The target is a DUF1905 domain-containing protein from Novosphingobium.

Target sequence: MSEREEVTFTGKVWIWQARSGEKPMRWFFVSITGAPAAELKLASLGLTAGFGSLAVRATIGTTTWRTSIFPQRETGGWLLPLKAQVRKREKIEEGSQINVSLEI

Starting nanobody, numbered sequentially along the chain: EVQLVESGGGLVQPGRSLTLSCAASGSLSDKYVVGWYRQAPGKQRELVAAILPGVINYADSVKGRFTISRDNAKNSIYLQMNSLRPEDTALYYCARALIGDPDYVYWGQGTQVTVSS

Predicted structure:
Amino acid sequence: MSEREEVTFTGKVWIWQARSGEKPMRWFFVSITGAPAAELKLASLGLTAGFGSLAVRATIGTTTWRTSIFPQRETGGWLLPLKAQVRKREKIEEGSQINVSLEI
Amino acid sequence: EVQLVESGGGLVQPGRSLTLSCAASGSLSDKYVVGWYRQAPGKQRELVAAILPGVINYADSVKGRFTISRDNAKNSIYLQMNSLRPEDTALYYCARALIGDPDYVYWGQGTQVTVSS
């Protein structure tokens, strides 16, 4: 059984913003499309958790952290959420182009 | 601790419609992915529809027939099911998880949908 699979990609950071209710919450994402997304789909077989999510170790620059990616079934892609600590450390903002490595 | 209570299930004829509702005892904020699963007898529980920030996902078998929505003011999630088929017969569960930690899914007790002549 393979212990790890690594997938790399580049992507542009975008924001989703809550539209109502309490204090507005913004989510920073990068979308995974194309060949990297297909590789992740194959690697995810038998390993997905709640809502089709896949647990990964993500690396951007010098920062590595554990997180999950979520499928975008309309596109066959995935979403990688970027938490505040990672964004601060790597100086990531909306529109940033980032190079990401995911280990499964 | 949040409680999720499903309602709206029942027996319907093929081709008809039902609306399922899920009331949450706590606030449903945008830090949660929310959705509906279903489980037919002898089969594995499967994801039907999910809402997360910026994305709505549907299982291929229900796309175009089912619509998920949420009403933040009522702390509720809905599933509109149109053009129901016998294979949609299942126990339907409302579910949620933290987007940052989706390993632990909280479930309701389920509401039965039976599609039969």
């Amino acid at each position: 059984m393979s212990e790890r699979e690594e997938v790399t990609f580049t992507g542009k950071v975008w924001i989703w913003q809550a539209r109502s209710g309490e204090k507005p919450m913004r989510w920073f994402f990068v979308s995974i499309t194309g060949a990297p997304a297909a590789e992740l789909k194959l690697a995810s077989l038998g390993l997905t958790a709640g809502f089709g999510s896949l647990a990964v170790r993500a690396t951007i620059g010098t920062t590595t952290w554990r997180t999950s990616i979520f499928p975008q079934r309309e596109t066959g892609g995935w979403l990688l959420p970027l938490k505040a600590q990672v964004r601060k450390r790597e100086k990531i903002e909306e529109g940033s182009q980032i190079n990401v490595s995911l280990e499964i | 601790e949040v409680q999720l209570v499903e309602s709206g299930g029942g027996l319907v004829q093929p081709g008809r419609s039902l609306t399922l509702s899920c009331a949450a005892s706590g606030s449903l904020s945008d830090k949660y992915v929310v959705g509906w699963y279903r489980q037919a007898p002898g089969k594995q529980r499967e994801l039907v529809a999910a809402i997360l920030p910026g994305v709505i996902n549907y299982a291929d078998s229900v796309k175009g027939r089912f619509t998920i929505s949420r009403d933040n003011a009522k702390n509720s999630i809905y599933l509109q099911m149109n053009s129901l088929r016998p294979e949609d017969t299942a126990l339907y569960y409302c579910a949620r998880a933290l987007i940052g930690d989706p390993d632990y899914v909280y479930w309701g007790q389920g509401t039965q949908v039976t599609v039969s002549s």

All structures and effects on binding described here are computed predictions, not laboratory measurements.

Q: Is it true, as my colleague thinks, that V to I at position 55 makes the nanobody bind more poorly than the starting design?

A: No, predicted binding is comparable. In CDR2, either side chain rests against target Q72 and L79, so the extra methylene seems tolerated but finds no new partner. The starting design remains the best design so far.

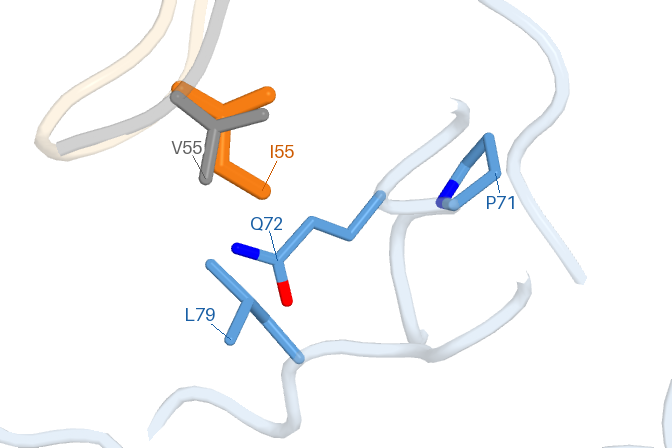
V to I at position 55, with the old side chain gray, the new one orange, and target P71, Q72 and L79 blue. Here and below, any dashes link polar atoms that lie close in one sampled model; the discussion ignores those that don't recur across predictions.

Q: Is the mutant with D to R at position 30 and G to H at position 35 a gain, a loss or neutral for binding?

A: A large predicted loss. Binder D30 in CDR1 lies against target W16 and A18, and its backbone hydrogen-bonds to W27, while binder G35 grazes target F51. The mutant cannot be placed reliably on the target. Either larger side chain might crowd the interface.

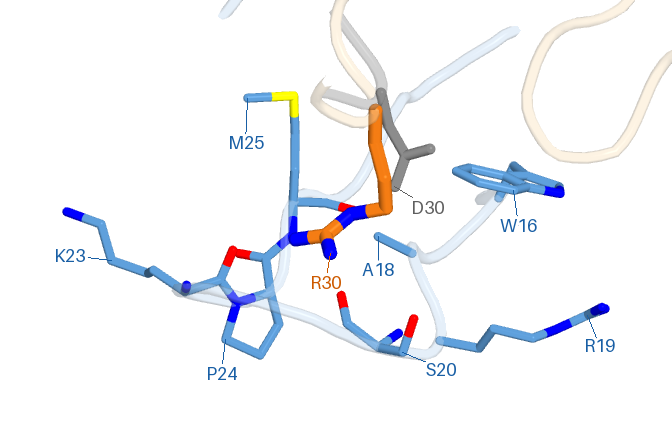
D to R at position 30, overlaid on the earlier pose near target W16, A18 and M25.

Q: Does G to F at position 100 make the binder stickier?

A: Yes, it is predicted to be stickier. This CDR3 glycine has no lasting contact, whereas phenylalanine meets target W27, P81 and K83. In CDR1, binder K31 shifts from target M25 to W27, and binder D30 loses its backbone hydrogen bond. The added nonpolar packing probably outweighs that cost, and this mutant becomes the best design so far.

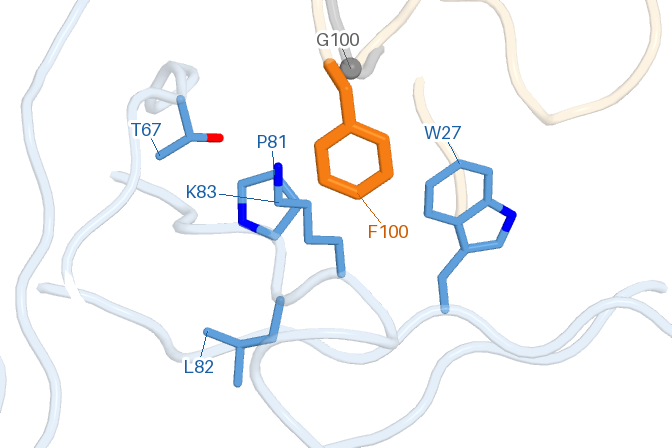
G to F at position 100, with target W27, P81 and K83.

Q: Is binding gained or reduced with F to D at position 100?

A: Predicted binding is greatly reduced, and no dependable complex emerges. Aspartate removes the ring that lies on target W27, P81 and K83. Although K83 is positive, the patch appears to prefer a nonpolar partner to a carboxylate.

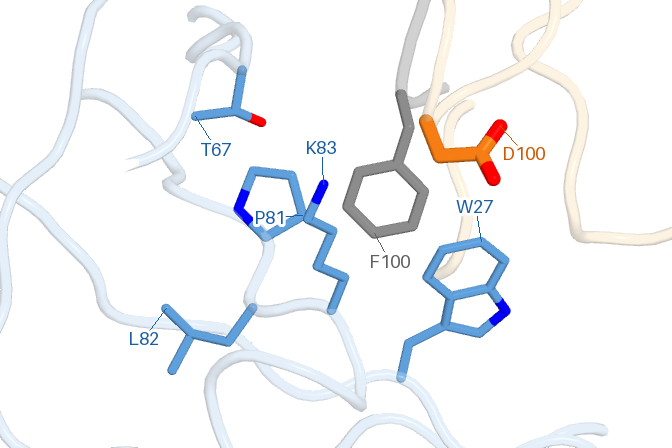
F to D at position 100, overlaid on the earlier pose beside target W27, P81 and K83.

Q: My colleague thinks A to M at position 95 with D to S at position 103 weakens binding. What is your opinion?

A: The prediction agrees, by a wide margin. In CDR3, A95 sits against target F51, while D103 only brushes target A49. The mutant has no trustworthy placement. Methionine may be too long for the space beside F51, though the two mutations cannot be separated here.

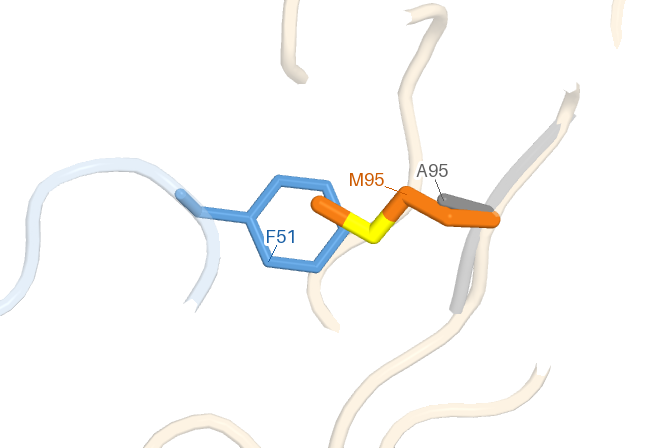
A to M at position 95, superimposed on the earlier pose beside target F51.

Q: How would you label L to N at position 52 with Y to H at position 58: gain, loss or neutral?

A: A predicted loss. In CDR2, L52 packs against target F70, which the polar asparagine hardly reaches. Either residue at 58 only skims target R73, so the lost hydrophobic contact is the likelier cause. Binder D30 regains its contact with target A18 and its hydrogen bond to W27, apparently without making up the difference.

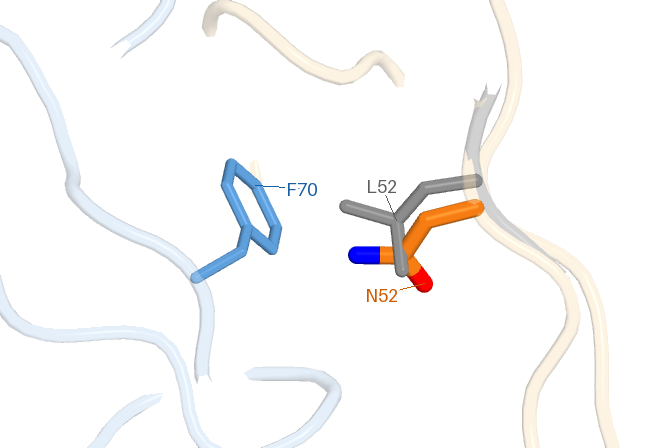
L to N at position 52, with target F70.

Q: Do K to L at position 31 and F to D at position 100 make the binder stickier?

A: No, it is modelled as less sticky. Binder L31 keeps the contact with target W27 and adds M25. However, D100 gives up target W27 and P81 and scarcely reaches K83, and binder A95 leaves target F51. The drop is smaller than with D100 alone, so leucine may partly compensate.

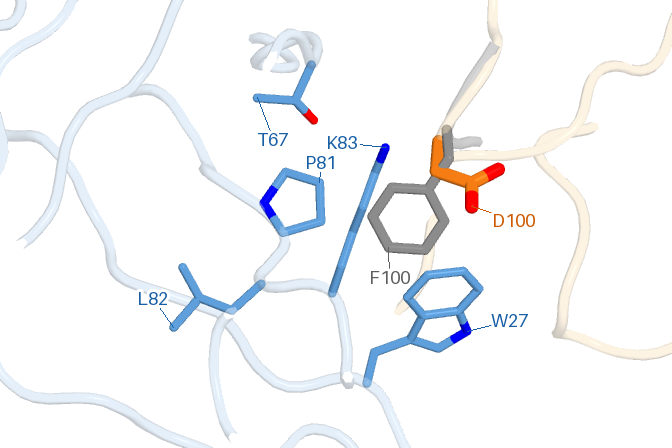
F to D at position 100, with target W27, P81 and K83.

Q: Is binding gained or reduced with D to I at position 30?

A: It is sharply reduced in the prediction. In the best design so far, D30 leans on target W16. Isoleucine might seem a natural neighbor for tryptophan, yet the mutant finds no convincing fit. The contacts do not explain why.

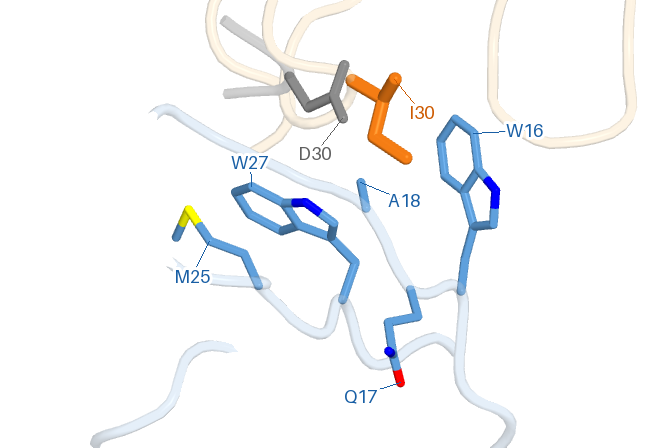
D to I at position 30, with target W16, A18, M25 and W27.

Q: Is it true, as my colleague suspects, that N to V at position 57 with A to L at position 95 changes binding?

A: Yes, binding is expected to be far weaker, with no reliable pose. N57 in CDR2 hydrogen-bonds to the backbone of target P71 and R73, which a valine side chain cannot do. Leucine also adds bulk where A95 meets target F51. Either mutation could be responsible.

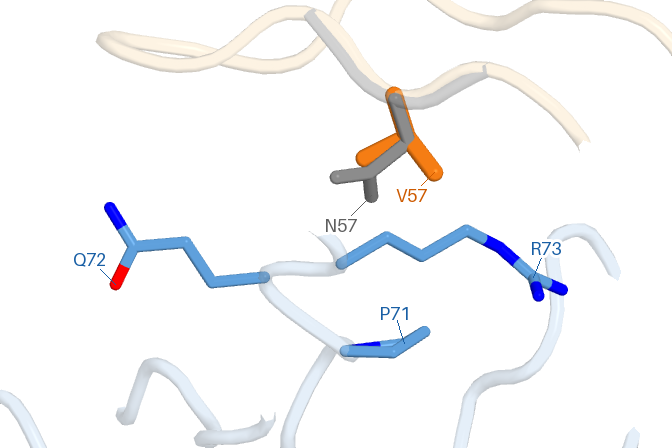
N to V at position 57, overlaid on the earlier pose near target P71, Q72 and R73.

Q: Gain, loss or neutral: K to S at position 31 with Y to F at position 58?

A: A large computed loss, leaving the binding geometry uncertain. Serine lacks the long chain that K31 lays against target W27, and phenylalanine removes a hydroxyl from a residue that hardly meets target R73. These modest contacts do not account for so large a drop.

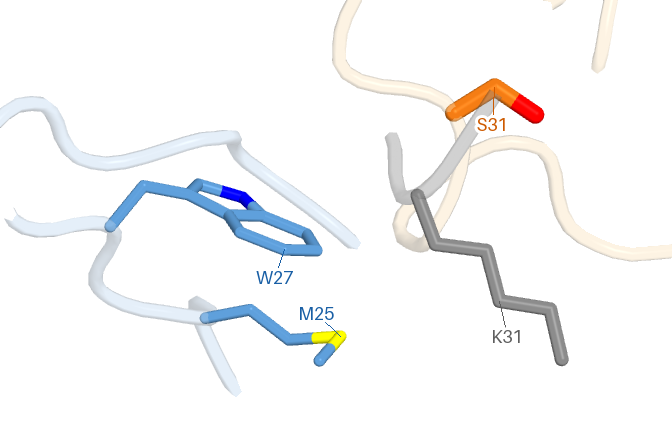
K to S at position 31, with target M25 and W27.

Q: Does F to Y at position 100 make the binder stickier?

A: No, it is predicted to be far less sticky, and it has no settled position on the target. Tyrosine adds only a hydroxyl to the ring that contacts target W27, P81 and K83. That group may lack room or a hydrogen-bond partner.

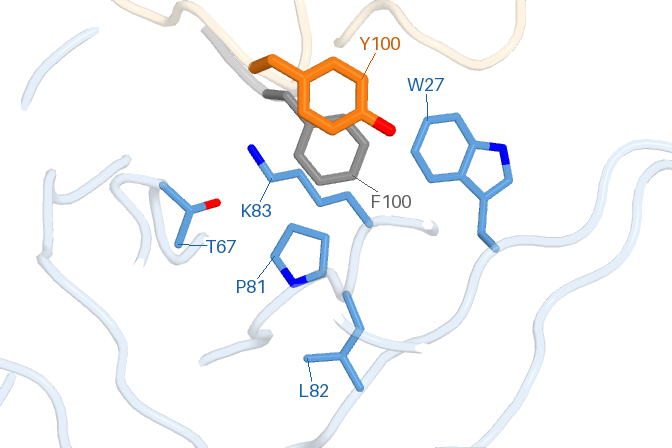
F to Y at position 100, superimposed on the earlier pose near target W27, P81 and K83.

Q: Is binding gained or reduced with V to I at position 33 and F to D at position 100?

A: Modelled binding is greatly reduced, with no credible complex. V33 in CDR1 touches target F51 and F70, while F100 covers target W27, P81 and K83. D100 alone gives a similarly large drop, so this says little about isoleucine.

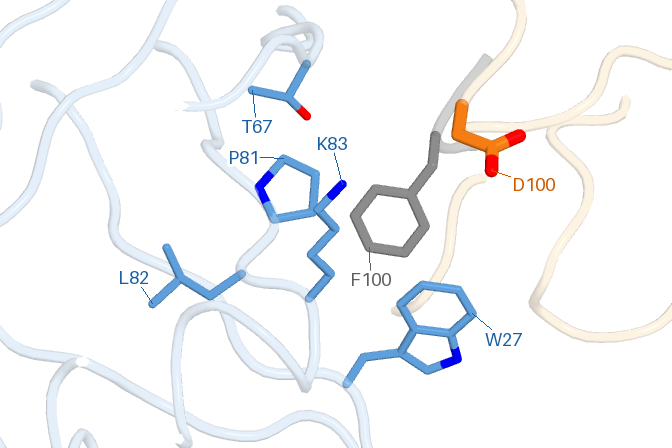
F to D at position 100, placed on the earlier pose with target W27, P81 and K83.

Q: My colleague expects poorer binding from V to R at position 34 with V to W at position 55. Do you agree?

A: Yes, predicted binding is much poorer, and the pose is unresolved. V34 in CDR1 only grazes target F51, while V55 fits against target Q72 and L79. Position 55 accepts isoleucine, but tryptophan may be too large, or arginine at 34 may disturb the nanobody's own packing.

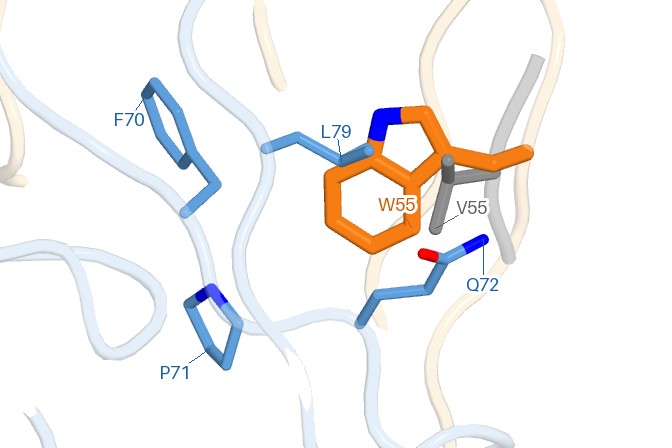
V to W at position 55, overlaid on the earlier pose near target F70, Q72 and L79.

Q: Would you call G to M at position 54 with I to N at position 99 a gain, a loss or neutral?

A: A large predicted loss, without a dependable pose. I99 in CDR3 lies against target W27 and F70, rings that probably suit a polar amide less well. G54 in CDR2 just brushes target W16, and methionine could crowd or strain that loop.

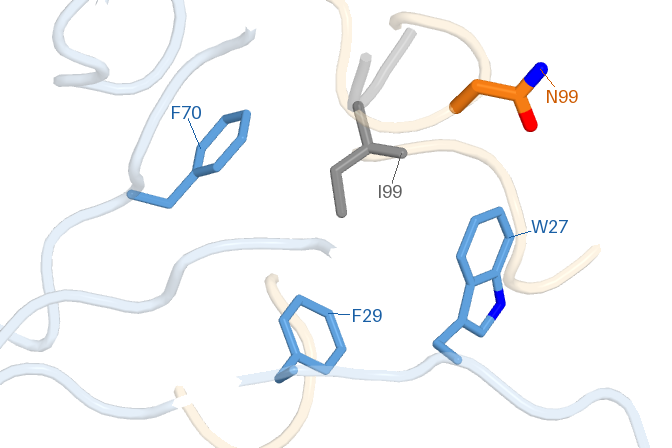
I to N at position 99, with target W27, F29 and F70.

Q: Do K to D at position 31 and D to G at position 103 make the binder stickier?

A: Yes, it is predicted to be far stickier. Residue 31 moves from target W27 to M25, and binder D30 recovers its backbone hydrogen bond to W27. Residue 103 skims target A49 before and after. A better-seated CDR1 or a more flexible, less charged CDR3 could explain the gain, but neither mutation is tested alone. Both join F100 in the best design so far.

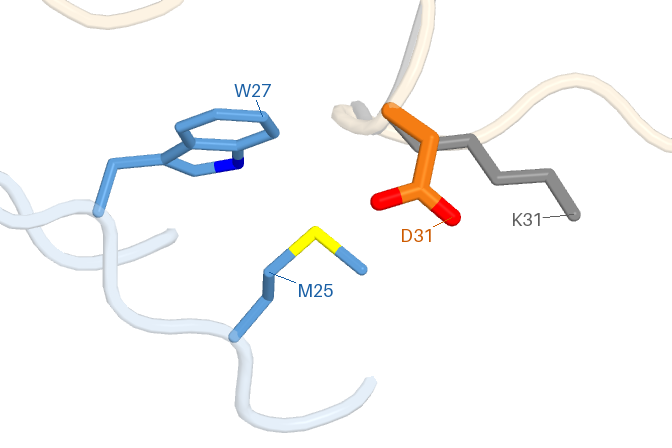
K to D at position 31, with target M25 and W27.

Q: Is binding gained or reduced with D to R at position 31 and F to L at position 100?

A: Gained, according to the prediction. Binder R31 still rests on target M25, suggesting that a negative charge is unnecessary there. L100 keeps nonpolar contact with target W27 and P81 but leaves K83, and binder I99 loses a contact with P81. The contacts do not explain the improvement. Both mutations enter the best design so far.

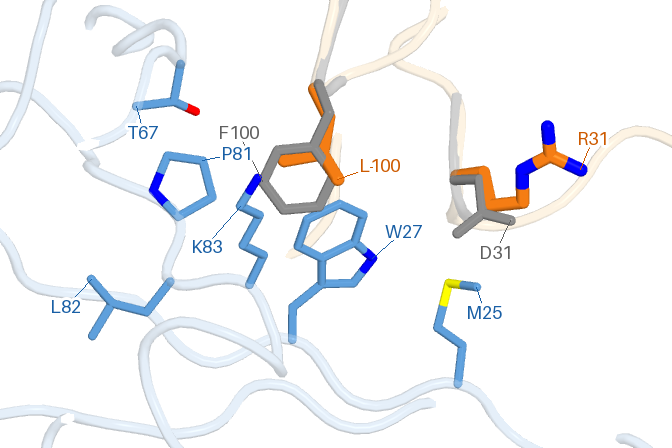
D to R at position 31 and F to L at position 100, with target M25, W27, P81 and K83.

Q: Is it true, as my colleague believes, that V to I at position 33 with L to D at position 100 alters binding?

A: Yes, computed binding is weaker. I33 keeps valine's contacts with target F51 and F70, but D100 leaves target W27 and P81 and finds no steady partner. Binder D30 also trades target M25 for A18 and loses its hydrogen bond. Given the earlier mutants, aspartate is the likelier cause.

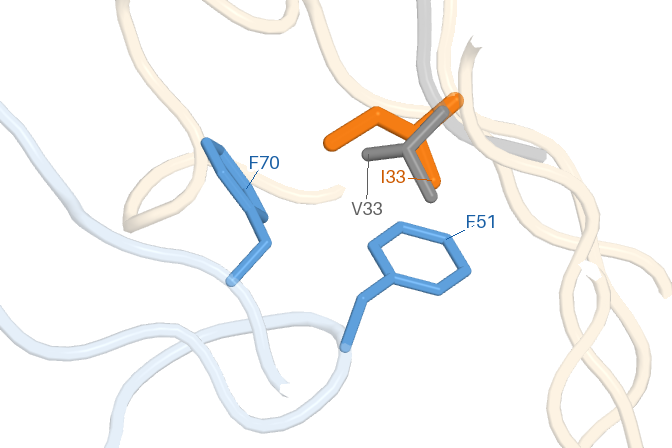
V to I at position 33, with target F51 and F70.

Q: Is A to G at position 95 with R to N at position 96 a gain, a loss or neutral?

A: A large modelled loss, with no clear binding mode. Glycine removes the methyl group with which A95 meets target F51. Its CDR3 neighbor R96 scarcely touches that ring but might support the loop's shape, so either mutation could matter.

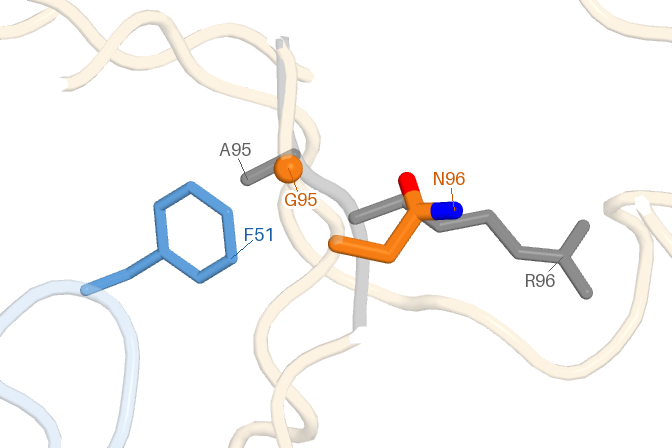
A to G at position 95 and R to N at position 96, overlaid on the earlier pose beside target F51.

Q: Does R to F at position 31 make the binder stickier?

A: No, it is expected to be far less sticky. Phenylalanine keeps the contact with target M25 and adds W27, while binder D30 loses both its contact with M25 and its hydrogen bond to W27. The ring may displace its neighbor. That is only a partial explanation, since introducing F100 costs the same bond yet improves the prediction.

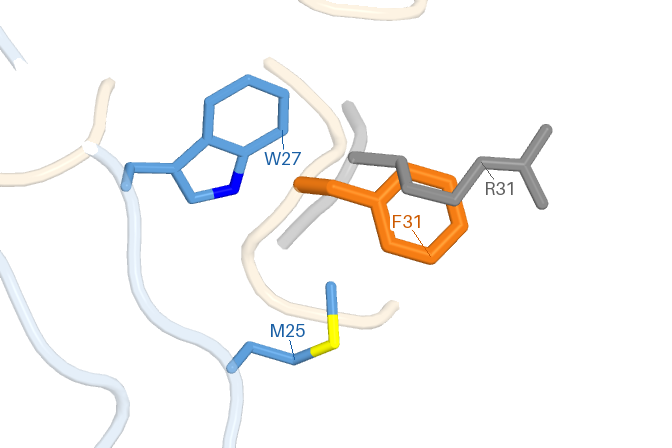
R to F at position 31, with target M25 and W27.

Q: Which design is best overall?

A: It carries K to R at position 31, G to L at position 100 and D to G at position 103, and is predicted to bind far better than the starting nanobody.

Final sequence: EVQLVESGGGLVQPGRSLTLSCAASGSLSDRYVVGWYRQAPGKQRELVAAILPGVINYADSVKGRFTISRDNAKNSIYLQMNSLRPEDTALYYCARALILDPGYVYWGQGTQVTVSS

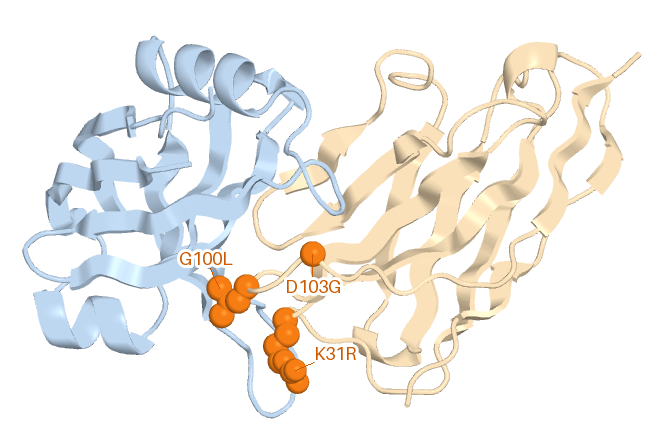
The final complex, with the target pale blue, the binder pale orange and the side chains that differ from the start as orange spheres.

Q: What does this target want from a binder?

A: The predictions favor compact nonpolar side chains against its aromatic residues. Target F51 is surrounded by binder V33, L47, A50, A95, A97 and V105, along with Y37, which also hydrogen-bonds to its backbone. Target F70 meets binder V33, L52, I99 and P102, while binder P53 covers target W16, W27 and F29. Position 100 does best with leucine or phenylalanine against target W27 and P81, and position 55 accepts valine or isoleucine.

Polar contacts complete the modelled interface. Binder N57 hydrogen-bonds to the target backbone at P71 and R73, the backbones of binder D30 and P102 bond to target W27 and G50 respectively, and binder K63 forms a salt bridge with target E74. The leading designs pair glycine at 103 with arginine or aspartate at 31, resting on target M25.

The predictions argue against aspartate or tyrosine at 100, isoleucine at 30 and phenylalanine at 31. With less certainty, because those mutations come in pairs, they also discourage polar replacements for L52 or I99, removing the N57 amide, changing the size of A95, and adding much bulk at 34, 35, 54 or 55.